A binder for this site on ferredoxin–NADP(+) reductase has to solve a problem of mixed chemistry. Aromatic side chains lie beside glycine-rich stretches of backbone, with acidic and basic residues nearby, so one small protein must cover nonpolar surface while accommodating polar groups. Every structure and binding effect described here is predicted by computation, and none has been measured.

Target sequence: AKRCSCLKTPMLLLSWLATGTGIAPFRSFLWKMFFEKYEDYKFNGLAWLFLGVPTSSSLLYPEEFGKMKAKAPDNFRVDYAISREETNAAGEKMYIQTRMAEYKDELWELLKKDNTYVYMCGLKGMEKGIDEIMIPLASKEGIDWIDYRKQLKKSEQWNVEVY

Starting binder sequence: SNGGDDEEDEEEFQRIMEEFREKAEELIEKYKKASPEDREEVMMMFLMLLVGHKAIAVNNLNPDQFRRLLKAINYYRSRFRKLIDQ

Modelled complex:
Amino acid sequence: AKRCSCLKTPMLLLSWLATGTGIAPFRSFLWKMFFEKYEDYKFNGLAWLFLGVPTSSSLLYPEEFGKMKAKAPDNFRVDYAISREETNAAGEKMYIQTRMAEYKDELWELLKKDNTYVYMCGLKGMEKGIDEIMIPLASKEGIDWIDYRKQLKKSEQWNVEVY
Amino acid sequence: SNGGDDEEDEEEFQRIMEEFREKAEELIEKYKKASPEDREEVMMMFLMLLVGHKAIAVNNLNPDQFRRLLKAINYYRSRFRKLIDQ
């Protein structure tokens, strides 16, 4: 059987951590991408992690993300959303979607690519918040965001698990 | 790829699949035993397991392996939702 070469594509990773262990599957995936498979082939896209936690003392795996940044500084980004400690300019608590809004134009450009893959885990409001960000951006180009997201889901580019 | 590579790829896939099933069953059992206060955390861990393995399926697997892992993911998603709904 033929191996898929999808590891060369840009990727957007999103997570919400309730406690202690919620990031572990994404950490393992990222670690395999950058460390366990490095010698066989190299990931040449962008892995962009948005990590939500209530307080800065709840940040997990900062050493591992630091190693990933050191190993692949042009291919790994991480942005934190520390909801009890950070607000945006409008005074809203910094949730994952709130941080994503700060990069909305860049994120929209990435989401238009046929090689961008989204993996998200979080509470129900997270996906709605992302929809609210993208709707006006897509509309400027005559694109219905909700229909576009459904197309992304059908092509396995939108992999979201919310409760 | 070559026949030898296919055997090693399939062995690696079987380890991924076994690891997924073991962790999924572990989280299902943890959910059943969890206090009401702890159940949300276990639920989030389970959702992260599903999404993490979808990432593996999309990025690391050939089409046949992708289909087989996705089928297992869908099976455990269904089992977990039934557990939540009881």

The binder is an 86-residue minibinder with three helices, and helix 2 supplies most of the interface. Each round makes one replacement in the working design, the best variant so far, which at first is the starting sequence.

## Round 1: Asp9 to glutamate

Glutamate goes in place of Asp9, a helix 1 residue that rests against target Arg3 and forms a salt bridge with it. In this model, the replacement appears to leave the binder no better or worse at binding the target, and the working design stays as it is.

Glu9 only grazes Arg3, while binder Ile56 gains contact with target Phe29. Either the salt bridge contributes little or the new contact offsets its loss.

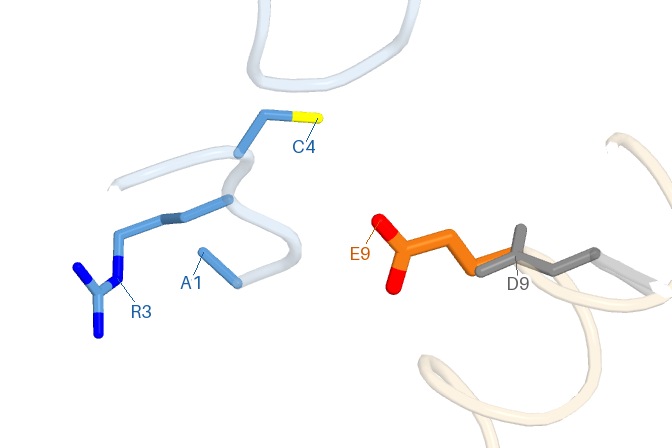
Glutamate (orange) in place of binder Asp9 (gray), with target Ala1, Arg3 and Cys4 in blue. Dashes in these pictures mark polar contacts in a single prediction; the text goes by what most predictions agree on, which may be fewer bonds.

## Round 2: Ala55 to glycine

Glycine goes in place of Ala55 on helix 2, whose methyl group sits against target Phe29 and Tyr119. The variant shows reduced predicted binding, so alanine stays.

The model cannot place this variant reliably. Glycine removes the methyl group and makes a helix more flexible, and either effect could account for the loss.

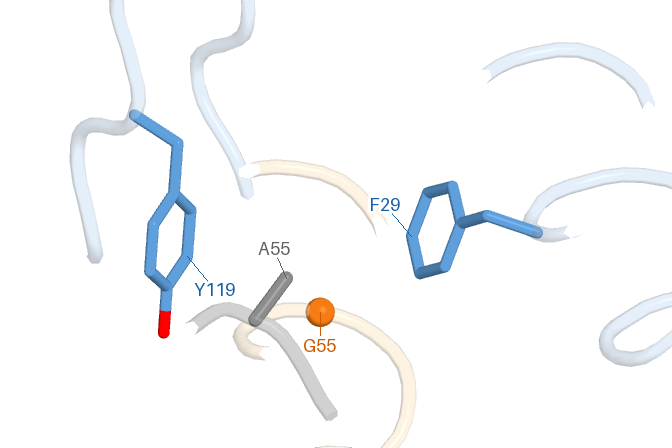
Glycine in place of binder Ala55, with target Phe29 and Tyr119.

## Round 3: Met48 to serine

Met48, in the middle of helix 2, touches target Gly22, Ile23, Phe26 and Cys121. Serine in its place yields a binder predicted to be much tighter, and this becomes the working design.

Ser48 lies against target Trp16 and forms a hydrogen bond to the backbone of Gly22. Methionine may be too bulky here, whereas a small hydroxyl-bearing side chain can approach the main chain that a glycine leaves accessible.

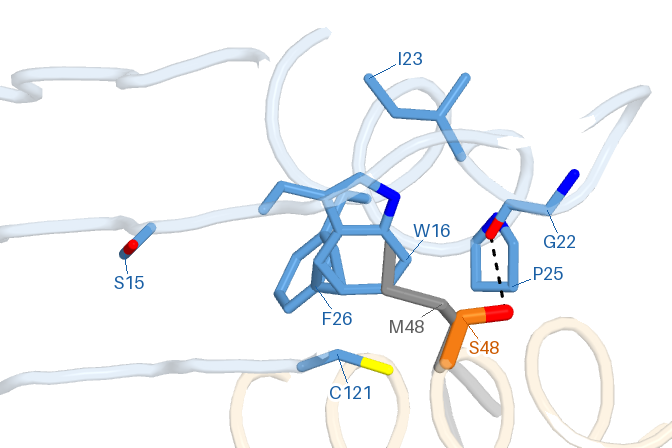
Serine in place of binder Met48, with target residues including Trp16, Gly22, Ile23, Phe26 and Cys121.

## Round 4: Leu47 to tryptophan

Tryptophan goes in place of Leu47, which reaches from helix 2 to target Glu161, Val162 and Tyr163. The variant is predicted to bind far less strongly than the working design and is set aside.

No trustworthy arrangement of the complex emerges. Leucine probably fills a confined space against the target's terminal strand, where a rigid indole ring would not fit.

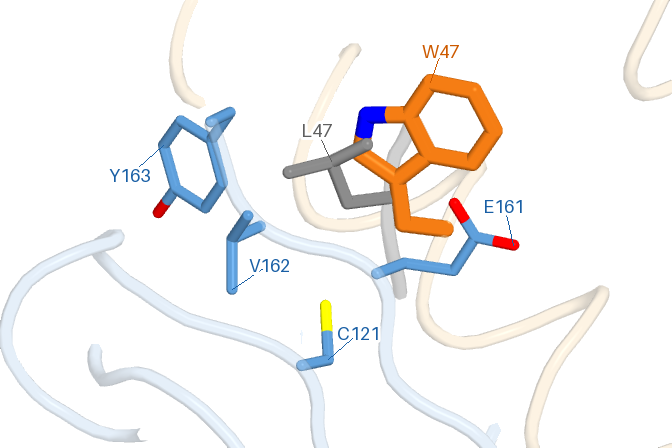
Tryptophan in place of binder Leu47, with target Cys121, Glu161, Val162 and Tyr163.

## Round 5: Ile16 to tryptophan

Tryptophan goes in place of Ile16, a helix 1 residue that just brushes target Lys32. The computed consequence is weakened binding, and isoleucine is retained.

Trp16 finds no lasting partner on the target. Elsewhere, binder Glu41, Lys54 and Ile56 gain contacts, but binder Asn59 loses its hydrogen bond to target Tyr119, and binder Arg77 no longer rests against target Glu161. The cost may be indirect, arising from a shift in how the helices sit.

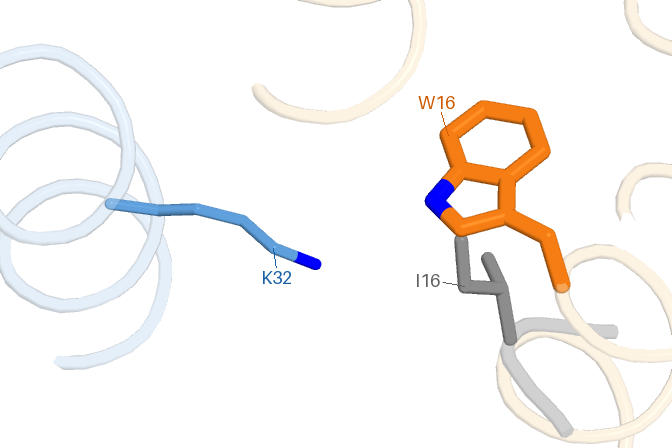
Tryptophan in place of binder Ile16, with target Lys32.

## Round 6: Met43 to isoleucine

Isoleucine goes in place of Met43, which leans on target Tyr163 from helix 2. In this model, the replacement appears to leave the binder better at binding the target, and it joins Ser48 in the working design.

Ile43 touches the same tyrosine, so the contacts alone do not explain the gain. A branched, less flexible side chain may give up less freedom when it settles against the ring.

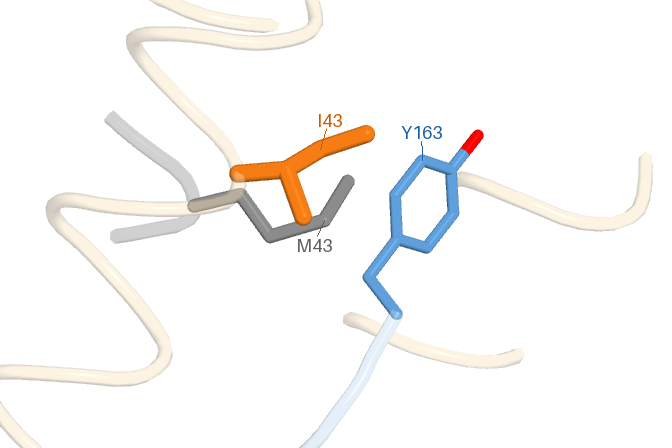
Isoleucine in place of binder Met43, with target Tyr163.

## Round 7: Lys54 to leucine

Leucine goes in place of Lys54 on helix 2. The lysine forms a salt bridge with target Glu156 and both touches and hydrogen-bonds to target Asn159. The variant shows greatly reduced predicted binding and is dropped.

The binder adopts a different pose, with Leu54 against target Leu17 and Phe26. Leucine can make neither polar interaction, which suggests that lysine's charged tip helps fix the binder's position.

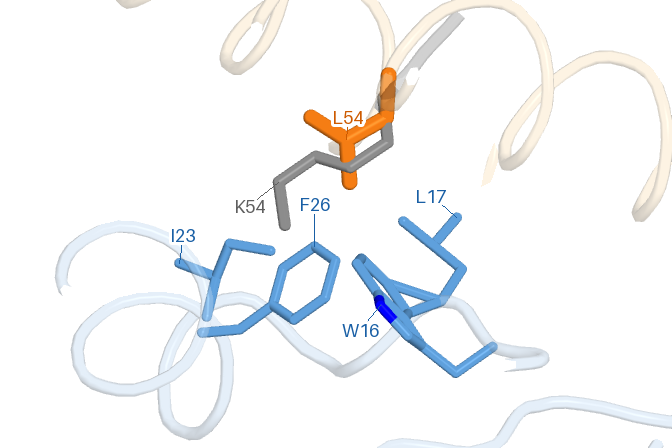
Leucine in place of binder Lys54, with the old binder laid onto the new pose and target Trp16, Leu17, Ile23 and Phe26 shown.

## Round 8: Asn60 to isoleucine

Asn60, at the end of helix 2, makes glancing contact with target Lys2, Phe29 and Lys32. Isoleucine in its place yields a looser binder in the model, so asparagine stays.

Ile60 settles against Phe29, but the salt bridge between binder Glu12 and target Lys32 disappears. The added nonpolar contact apparently does not compensate, and a polar residue may better suit a position near lysines.

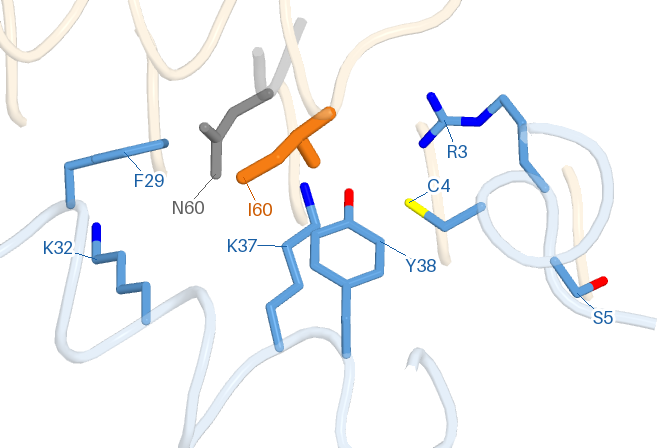
Isoleucine in place of binder Asn60, with target residues including Arg3, Phe29 and Lys32.

## Round 9: Leu49 to tyrosine

Tyrosine goes in place of Leu49, a helix 2 residue that skims target Gly22 and Pro25. The variant is predicted to bind less strongly than the working design and is not kept.

Tyr49 makes fuller contact with Pro25. However, binder Leu47 parts from target Val162, binder Leu50 parts from target Glu161, and binder Lys54 loses its salt bridge to target Glu156. The larger ring may lever the helix away from these partners.

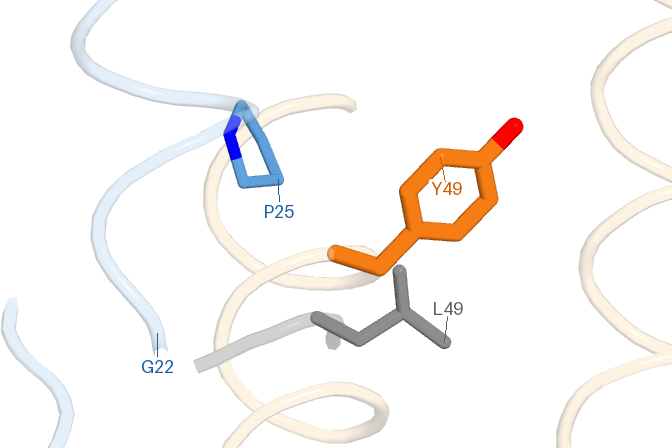
Tyrosine in place of binder Leu49, with target Gly22 and Pro25.

## Round 10: Asn59 to histidine

Histidine goes in place of Asn59 on helix 2, which touches target Ser5 and Phe29 and hydrogen-bonds to target Tyr119. The predicted consequence is strengthened binding, and His59 enters the working design.

Histidine keeps the hydrogen bond and nestles among target Pro10, Phe29, Tyr117 and Tyr119. Its somewhat longer reach probably fills this ring-lined recess better while still offering the tyrosine a polar partner.

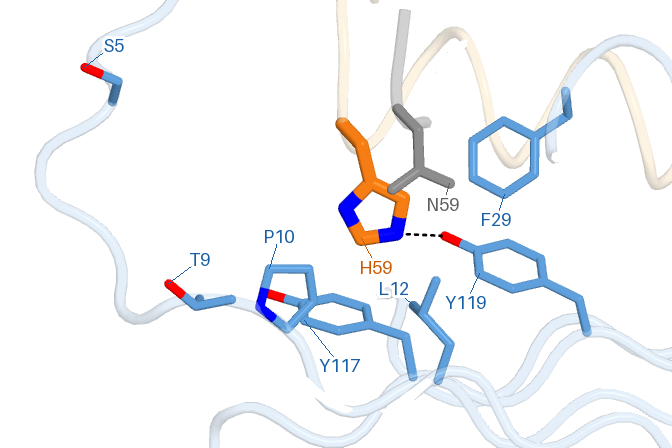
Histidine in place of binder Asn59, with target residues including Ser5, Pro10, Phe29, Tyr117 and Tyr119.

## Round 11: Ile84 to leucine

Leucine goes in place of Ile84, which meets target Tyr163 from helix 3. In this model, the binder appears neither better nor worse at binding, and the working design keeps isoleucine.

Leu84 meets the same ring. The two side chains are equally large and nonpolar, and their different branching seems unimportant here.

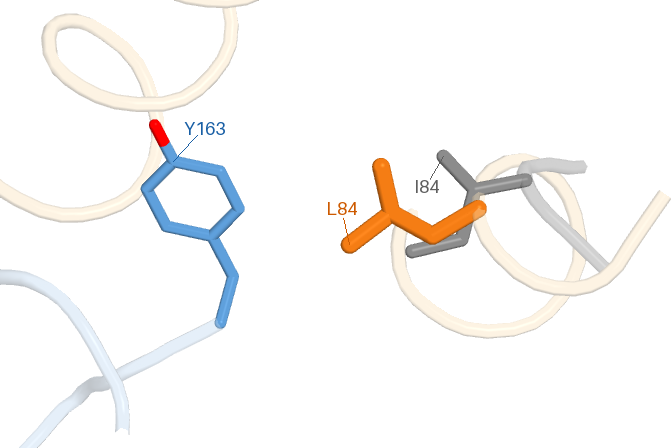
Leucine in place of binder Ile84, with target Tyr163.

## Round 12: Asn62 to glutamate

Glutamate goes in place of Asn62, which lies against target Lys2 in the loop after the binder's helix 2. The variant shows essentially unchanged predicted binding and is not carried forward.

Glu62 hardly reaches Lys2 and forms no salt bridge despite its opposite charge. This edge of the interface may be too exposed to water for such a pairing to matter.

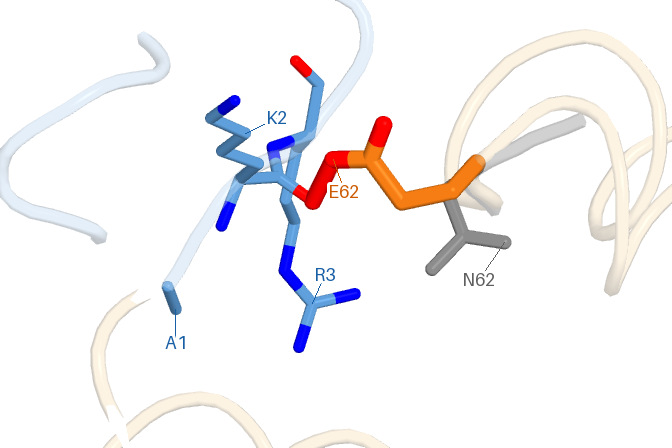
Glutamate in place of binder Asn62, with target Ala1, Lys2 and Arg3.

## Round 13: His59 to tryptophan

Binder His59 contacts target Pro10, Phe29, Tyr117 and Tyr119, with a hydrogen bond to the last. Tryptophan in its place yields a binder predicted to be much looser, so histidine stays.

Trp59 retains the hydrogen bond and still touches Phe29 and Tyr117, but trades close packing with Pro10 and Tyr119 for target Leu7 and Met11. The indole probably exceeds the space that histidine fills, a cost that the hydrogen bond cannot cover.

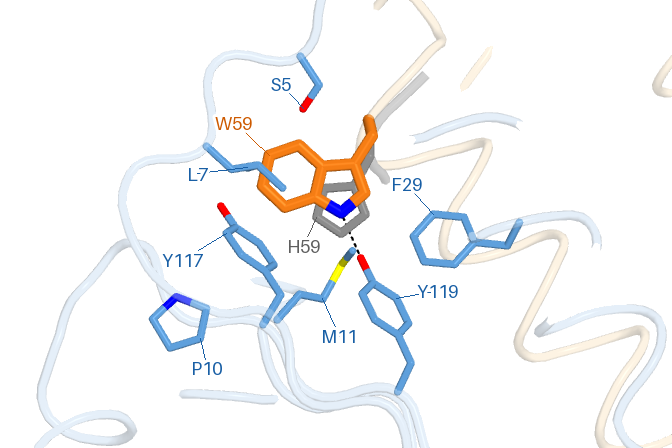
Tryptophan in place of binder His59, with target residues including Leu7, Pro10, Met11, Phe29, Tyr117 and Tyr119.

## Round 14: Lys32 to arginine

Arginine goes in place of the binder's own Lys32, a helix 1 residue with no consistent target contact. The variant is predicted to bind about as strongly as the working design, which remains unchanged.

Arg32 likewise stays clear of the target, although binder Glu41 gains a hydrogen bond to the backbone of target Thr21. A neutral result is plausible for a replacement that conserves charge away from the interface.

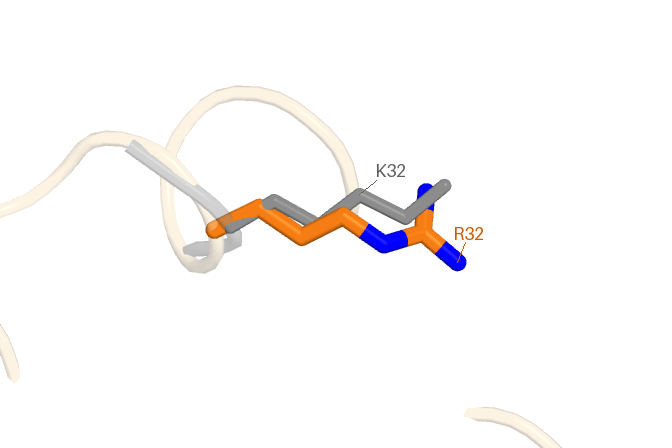
Arginine in place of binder Lys32, with no target residue near enough to be drawn.

## Round 15: His59 to glutamine

Glutamine goes in place of His59, the binder's hydrogen-bond partner for target Tyr119 in the recess that also includes Pro10, Phe29 and Tyr117. The modelled consequence is preserved binding, and histidine remains in the working design.

Gln59 keeps the hydrogen bond and all of these neighbours except Tyr117, while binder Ala55 gains contact with target Phe26. Glutamine and histidine have similar reach, so the position seems to prefer a polar side chain longer than asparagine but smaller than tryptophan.

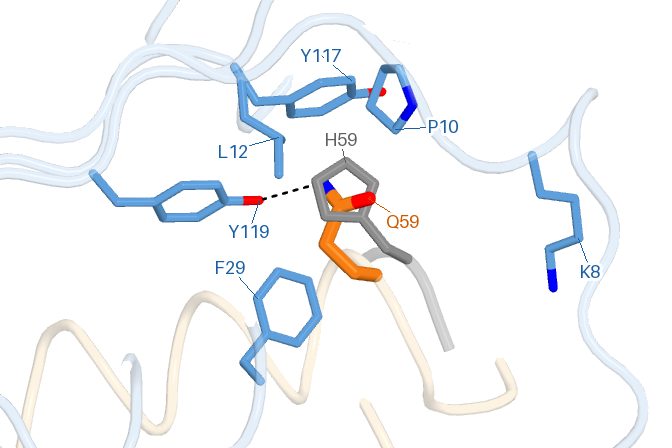
Glutamine in place of binder His59, with target residues including Pro10, Phe29, Tyr117 and Tyr119.

## Round 16: Leu61 to phenylalanine

Phenylalanine goes in place of Leu61, a binder loop residue in faint contact with target Arg3. In this model, the replacement appears to leave binding about where it is, and leucine is kept.

Phe61 is just as marginal a neighbour of Arg3, so the ring probably finds no useful surface to cover.

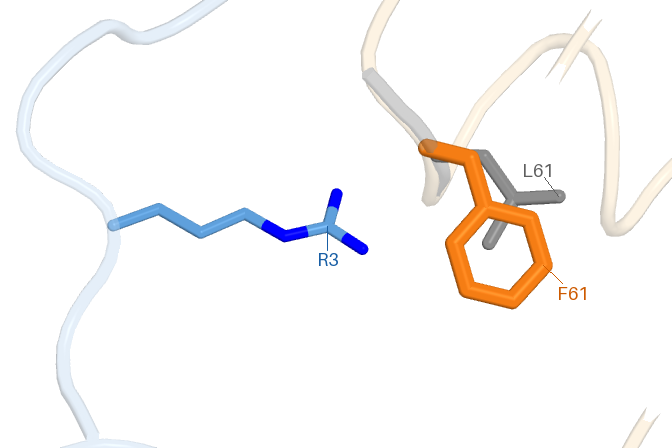
Phenylalanine in place of binder Leu61, with target Arg3.

## Round 17: Arg77 to glutamine

Glutamine goes in place of Arg77 on helix 3, which lies along target Glu161 and forms a salt bridge with it. The variant shows reduced predicted binding, so arginine stays.

Gln77 hydrogen-bonds to Glu161, and binder Ile56 gains contact with target Phe29. A neutral amide apparently cannot match the charge attraction and longer reach of arginine.

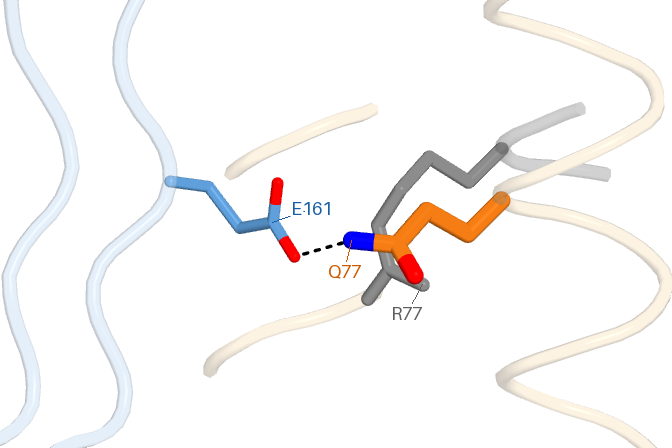
Glutamine in place of binder Arg77, with target Glu161.

## What the predictions favor

The best design in the series carries isoleucine in place of Met43, serine in place of Met48 and histidine in place of Asn59. It is predicted to bind far better than the starting design, and its interface is modelled with confidence.

Final binder sequence: SNGGDDEEDEEEFQRIMEEFREKAEELIEKYKKASPEDREEVIMMFLSLLVGHKAIAVHNLNPDQFRRLLKAINYYRSRFRKLIDQ

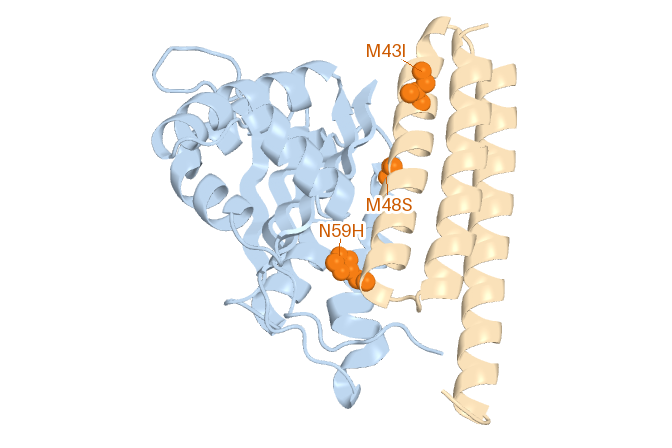
The whole final complex, with the target in pale blue, the binder in pale orange and the side chains that differ from the start as orange spheres.

The predictions favor an interface carried by helix 2, with side chains closely matched to the space available. Binder position 48 gives the largest gain with a small polar serine, which in the final model hydrogen-bonds to target Trp16 and the Gly22 backbone. Position 59 suits a medium-sized hydrogen-bonding residue, histidine or glutamine, facing target Tyr119. Aliphatic residues supply the nonpolar contact: isoleucine at 43, leucine at 47 and either one at 84 surround target Tyr163, while alanine at 55 meets target Phe29 and Tyr119. Positive charges are favored at binder positions 54 and 77, opposite target Glu156 and Glu161.

The predictions argue against removing those charges, against glycine at 55 or isoleucine at 60, and against the bulk of tryptophan at 16, 47 or 59 or tyrosine at 49. The replacements tried at the binder's peripheral positions 9, 32, 61 and 62 make little difference to predicted binding.